Fitting a minibinder to a bacterial mRNA interferase

The site on this bacterial mRNA interferase poses a mixed chemical problem. Greasy side chains, which favor burial, lie among charged groups and backbone atoms that need water or a hydrogen-bond partner. Every structure and binding effect here is computed, and however plausible, none has been measured.

The target sequence is: MMRPRRGEVWLVDFGEPVGREQSRPRPAVVASADALNESPAGVIMVVPCTTARRGLPSHIEIEPGESGLDGVSYAKCEDLKSISEQRLITRLGRVGPEVSFSIGRVLRFLLEL

The 63-residue starting binder is: MEERKKALEKEIDILAEEAVEIAKKHEKNGGILDLKNPESAEIVKKMLKISFELQEVEDLLEQ

Folding the sequences together gives this model.
């Protein structure tokens, strides 16, 4: 399995481990630094994506293309999650440096970092 | 900067192991930690803070 890298877009299984509802996998952007992504603990931080346009300042637009997404999507920074890397299904692509920068900026603002 | 990077890498490894232990307490939520649950929000914030510091150090070292 390829190691996830910051800025990559992955299809992720966000379901629960027991009595799991049938949730469809969703794309997410890897937000954690590669030093964490390479940790033997197997933990990464991701920002889930949605196709629903809400116009929130915490939602960052991602264009199709290099992201591997079929259409325009939105990274929901307020939904940042720490997950096991075992929840990663497949790499779809990556976001560009402008999107990466915007996600980092919004996360710093939300967390007062 | 190399000394600082190594210190941050040690710190993030420790936090990642803590996150694994906290995730075991959240098995009903699939071990997923987020910013909405007070029990998990602190470790998520700490890991993100160190992650950003590592990104900054790594950027400086690439010059």
């Amino acid at each position: 399995m390829m190691r996830p890298r910051r800025g990559e877009v992955w299809l992720v299984d966000f379901g629960e481990p027991v009595g799991r509802e049938q949730s469809r996998p969703r794309p997410a952007v890897v937000a954690s630094a590669d030093a964490l992504n390479e940790s033997p603990a197997g933990v990464i931080m991701v920002v889930p994506c949605t196709t629903a346009r809400r116009g929130l300042p915490s939602h960052i637009e991602i264009e199709p293309g290099e992201s591997g997404l079929d259409g325009v999507s939105y990274a929901k920074c307020e939904d940042l999650k720490s997950i096991s890397e075992q929840r990663l299904i497949t790499r779809l692509g990556r976001v560009g440096p402008e999107v990466s920068f915007s996600i980092g900026r919004v996360l710093r603002f939300l967390l007062e970092l | 900067m190399e000394e600082r990077k190594k210190a941050l890498e040690k710190e993030i490894d420790i936090l990642a192991e803590e996150a694994v232990e906290i995730a075991k307490k959240h098995e009903k939520n699939g071990g997923i930690l987020d910013l909405k649950n007070p029990e998990s929000a602190e470790i998520v914030k700490k890991m993100l803070k160190i992650s950003f510091e590592l990104q900054e150090v790594e950027d400086l070292l690439e010059q």

The binder presents two helices and the loop between them. Its first helix meets target Leu36 and Ser39, its loop pairs backbone to backbone with target Ser82, and its second helix lies across target Met45, Leu111 and Leu113. Each candidate is compared with the parent, the best design so far, and edited residues always belong to the binder.

The Glu17 to Ser variant's predicted grip on the target is looser than before. In the first helix, Glu17 only grazes target Ala41, and serine finds no lasting partner. The pose also changes, which so marginal a contact hardly explains. The parent stays.

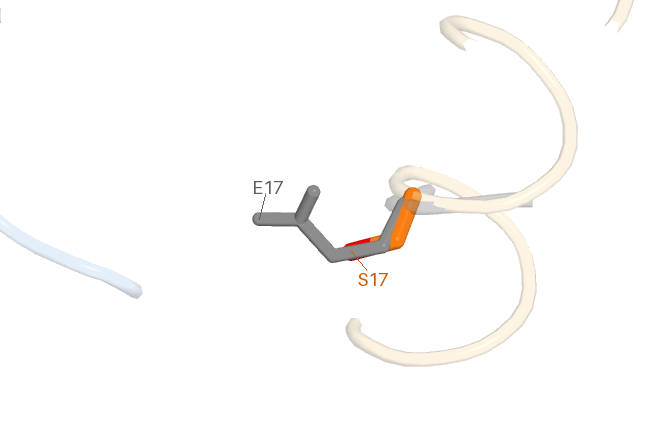
Glu17 to Ser, with the old binder laid onto the new pose, the old side chain gray and the new one orange; target residues, blue in close-ups, are too distant to appear. The close-ups each come from a single predicted structure, whose polar contacts are dashed; some don't hold up in repeat predictions, and the text doesn't count them.

The binder is next altered by Asp13 to Asn, Ile32 to Tyr and Glu58 to Leu. Its modelled grip is thereby loosened. Asn13 preserves the hydrogen bond to target Ser39, while Leu58 loses a faint touch on target Ala35. In the loop, Ile32 nestles against target Phe14, Lys81, Ile83 and Arg87, but tyrosine keeps only Lys81 and Ile83. The ring may fit poorly, though no edit is isolated and none is kept.

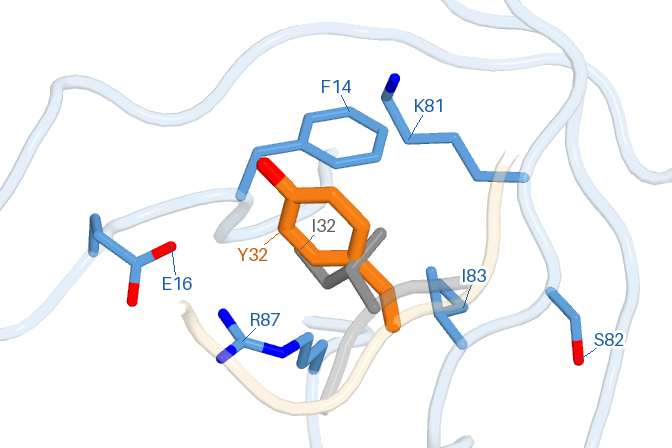
Ile32 to Tyr, near target Phe14, Lys81, Ile83 and Arg87.

The Leu35 to Ile substitution is roughly neutral for predicted affinity. Both loop side chains rest against target Leu80 and Leu111, and isoleucine also reaches target Glu78. Either seems to cover this greasy patch adequately, and even a new salt bridge from binder Asp34 to target Lys81 brings no net gain. Leu35 stays.

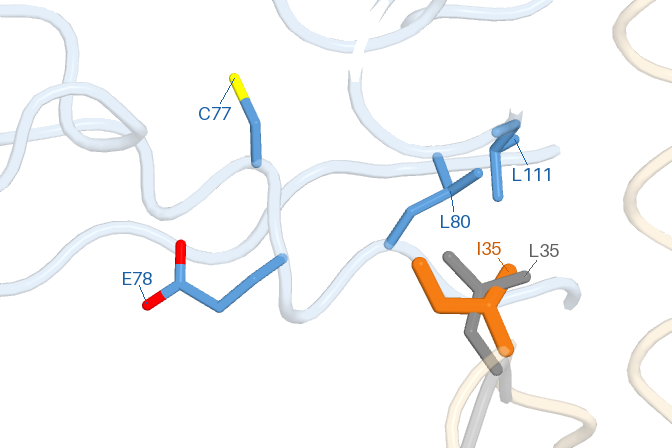
Leu35 to Ile, beside target Glu78, Leu80 and Leu111.

The Ser51 to Gln variant is expected to grip more tightly than before. From the second helix, serine hydrogen-bonds to the backbone of target Ala33. Glutamine keeps that bond, adds one to the backbone of target Ala31, and lies against target Ser32 and Ala33. Its longer reach and amide tip probably suit this exposed backbone, outweighing contacts lost elsewhere with target Val43 and Leu107. This becomes the parent.

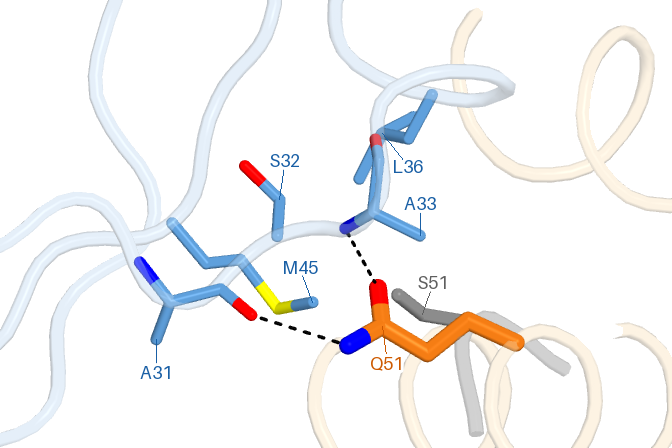
Ser51 to Gln, beside target Ala31, Ser32 and Ala33.

Changing Ala19 to Asn in the first helix loosens the computed grip greatly. Alanine just brushes target Val43 and Ser82. Asparagine hydrogen-bonds to Ser82, but binder Val20 loses its packing with target Ala41, as does binder Leu33 with Ser82. The larger polar group may crowd its neighbors, and it is dropped.

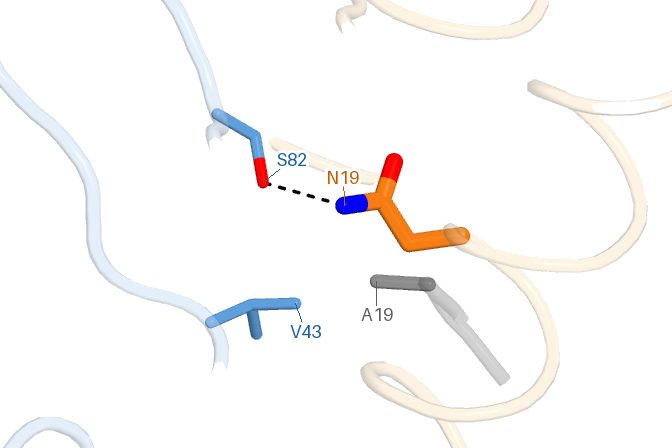
Ala19 to Asn, near target Val43 and Ser82.

The Ser40 to Ala substitution leaves predicted affinity about the same. Neither side chain at this second-helix position has a stable contact with the target, so the parent is unchanged.

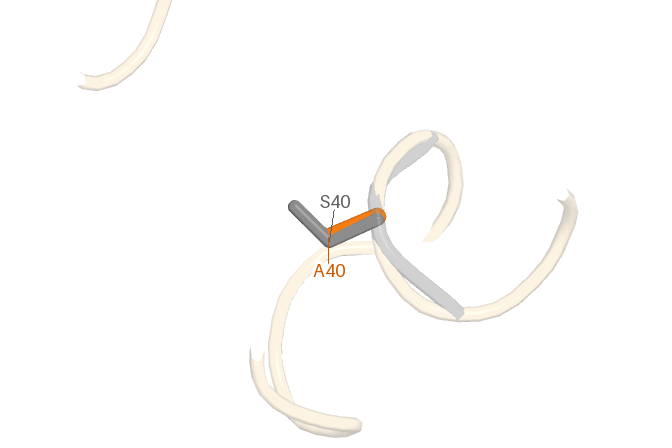
Ser40 to Ala, with no target residue near enough to show.

The variant with Leu35 to Glu, Leu48 to Met and Gln51 to Met has a far looser predicted grip. The binder settles into another pose: Glu35 trades target Leu111 for a salt bridge with target Arg91, Met48 leaves target Met45, Leu80 and Leu111 for Leu11 and Leu92, and Met51 lies along target Pro25, Arg26 and Pro27. Putting charge on a greasy patch and removing the amide's hydrogen bonds could each contribute. All are discarded.

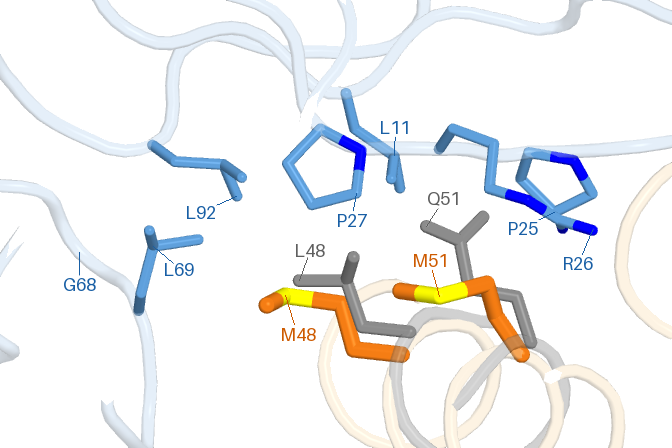
Gln51 to Met and Leu48 to Met, with the old binder laid onto the new pose, near target Leu11, Pro25, Arg26, Pro27 and Leu92.

The second helix is altered by Phe52 to Leu, and the modelled grip slackens. The ring spans target Gly104, Arg108 and Leu113, whereas leucine reaches only Leu107 and Arg108. Binder Lys45 also loses its hydrogen bond to the backbone of target Leu111. A broad, flat side chain seems to cover this surface better, so Phe52 remains.

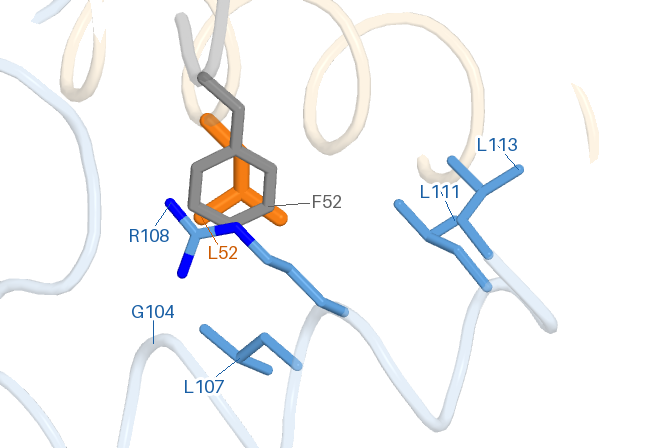
Phe52 to Leu, among target Gly104, Leu107, Arg108 and Leu113.

The Ile32 to Leu substitution reduces predicted affinity. Leucine retains target Phe14, Ile83 and Arg87 but lets go of Lys81. Since the two side chains are isomers, shape probably matters here beyond greasiness. Isoleucine stays.

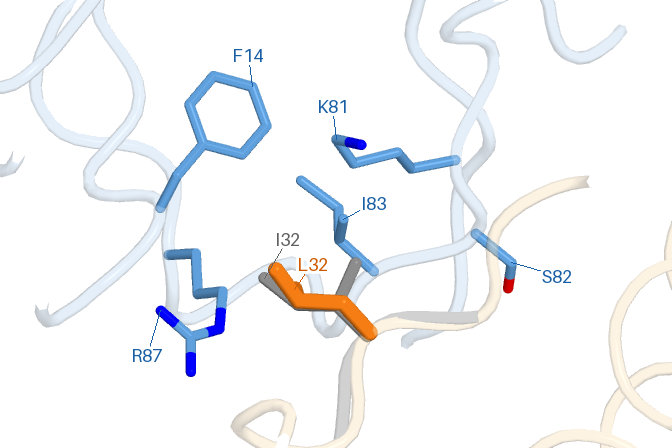
Ile32 to Leu, among target Phe14, Lys81, Ile83 and Arg87.

The Ile12 to Asn variant's computed grip is looser than before. In the first helix, isoleucine covers target Ala35 and Leu36, while asparagine touches only Leu36, and contacts shift elsewhere too. An amide is likely a poor partner for these nonpolar side chains, and the edit is not kept.

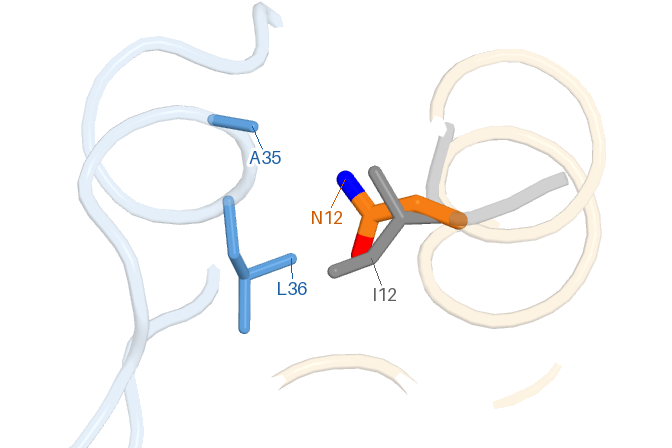
Ile12 to Asn, beside target Ala35 and Leu36.

The binder is altered by Asp13 to Leu, Ala16 to Gly and Ser40 to Ala. Its predicted grip is thereby tightened. Asp13 by now only skims target Ala35, Ser39 and Pro40, whereas leucine settles against Ser39. Gly16, like alanine, sits lightly near target Leu36, Ala41 and Val43, and Ala40 makes no lasting contact. Since Ser40 to Ala was neutral alone, the gain probably comes from the first helix, through shedding a charge, making room, or both. All three edits enter the new parent.

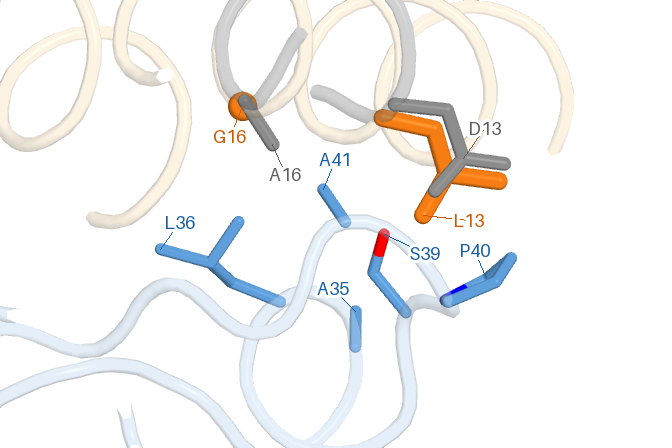
Ala16 to Gly and Asp13 to Leu, near target Leu36, Ser39, Pro40 and Ala41.

The Leu33 to Trp substitution sharply reduces expected affinity. Both loop residues pair with the backbone of target Ser82 and lean against it. However, binder Val44 and Leu48 lose target Leu80, and binder Lys45 loses its bond to target Leu111. The bulky indole may disturb how the second helix sits, so Leu33 remains.

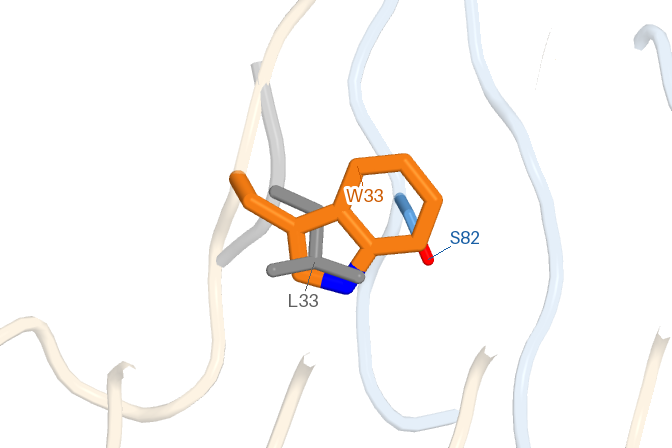
Leu33 to Trp, beside target Ser82.

The Leu48 to Ala variant is predicted to hold more loosely. Leucine reaches from the second helix to target Met45, Leu80 and Leu111, while alanine scarcely reaches target Met45, Leu111 and Leu113. A methyl group presumably leaves this hydrophobic patch underfilled, and the parent stands.

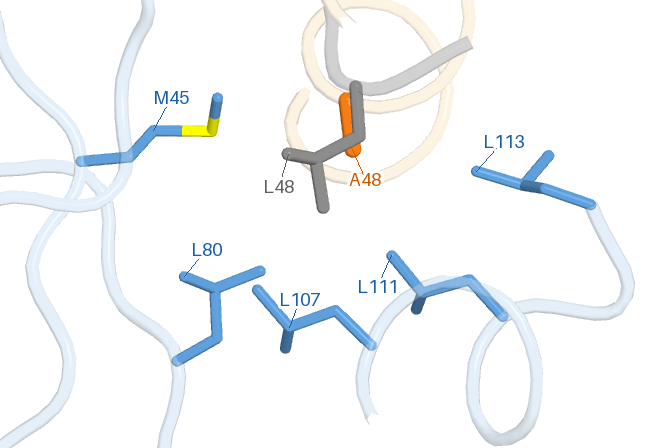
Leu48 to Ala, facing target Met45, Leu80, Leu111 and Leu113.

The first helix is altered by Leu13 to Asp, Gly16 to Val and Val20 to Glu. The computed grip becomes far looser, with no reliable placement of the binder. In the parent, Leu13 meets target Ser39, Gly16 lies near target Leu36, Ala41 and Val43, and Val20 meets Ala41. Added bulk or charge could spoil that fit, but there are no trustworthy new contacts to say which. None is retained.

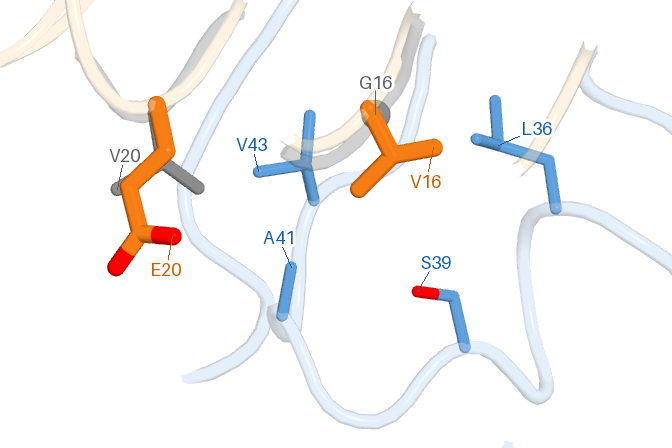
Gly16 to Val and Val20 to Glu, with target Leu36, Ser39, Ala41 and Val43.

Together, Leu33 to Ala, Met47 to Ile and Leu54 to Met greatly reduce predicted affinity. Ala33 keeps the backbone bond to target Ser82 but loses the packing there, and binder Leu48 loses target Leu80. Ile47 still meets target Met45, and Met54 remains marginal at target Ala35. Given the tryptophan result, position 33 may need a medium-sized side chain, though the edits cannot be separated. The parent stays.

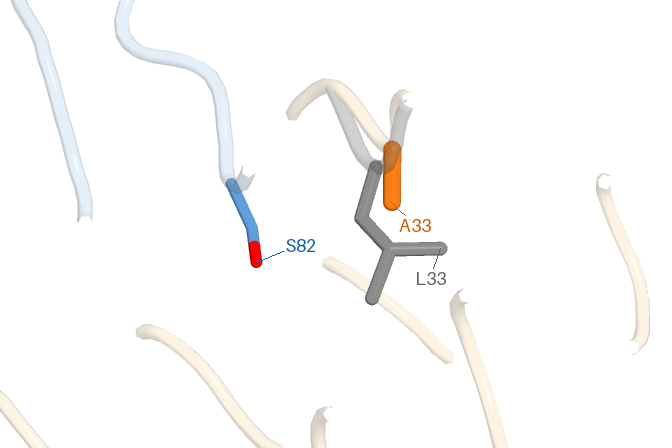
Leu33 to Ala, beside target Ser82.

The variant with Ile12 to Leu, Glu17 to Met and Asn37 to His has a modelled grip essentially no tighter or looser than before. Leu12 keeps target Leu36 but loses Ala35, Met17 makes fuller contact with target Ala41 as binder Val20 gives it up, and loop position 37 stays clear of the target. Gains and losses may cancel, and these edits are left out.

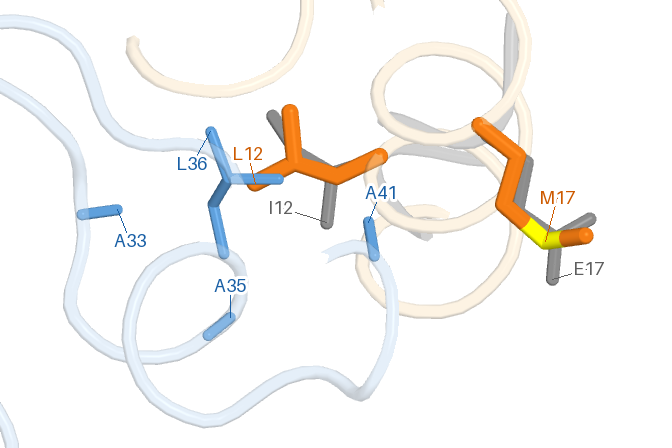
Ile12 to Leu and Glu17 to Met, near target Ala35, Leu36 and Ala41.

The best design overall carries Ser51 to Gln, Asp13 to Leu, Ala16 to Gly and Ser40 to Ala. It is predicted to bind better than the start, with a confidently modelled interface.

Its sequence is: MEERKKALEKEILILGEEAVEIAKKHEKNGGILDLKNPEAAEIVKKMLKIQFELQEVEDLLEQ

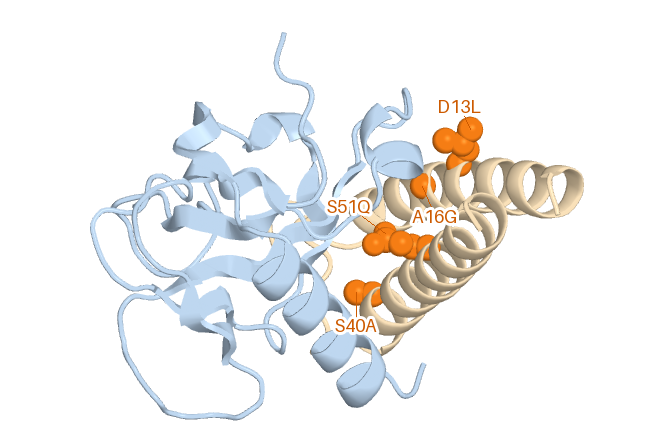
The final complex, with the target pale blue, the binder pale orange and side chains that differ from the start as orange spheres.

For this target, the predictions favor a second helix with Leu48 on target Met45, Leu80 and Leu111, a broad Phe52 across target Gly104, Arg108 and Leu113, and a Gln51 amide reaching the backbone of target Ala31 and Ala33. In the binder's loop, they favor isoleucine at 32 against target Phe14, Lys81, Ile83 and Arg87, leucine at 33 with its backbone paired to target Ser82, and leucine or isoleucine at 35. The first helix fares best with a hydrophobic residue at 12, Leu13 together with Gly16, a small Ala19, and Glu17 rather than serine.

They disfavor shrinking binder residues 48 or 52, placing tryptophan at 33, and putting asparagine at 12 or 19. Charge at 20 or 35 is also suspect, though tested only alongside other edits. A new hydrogen bond or salt bridge is no guarantee of a predicted gain when nearby packing is lost.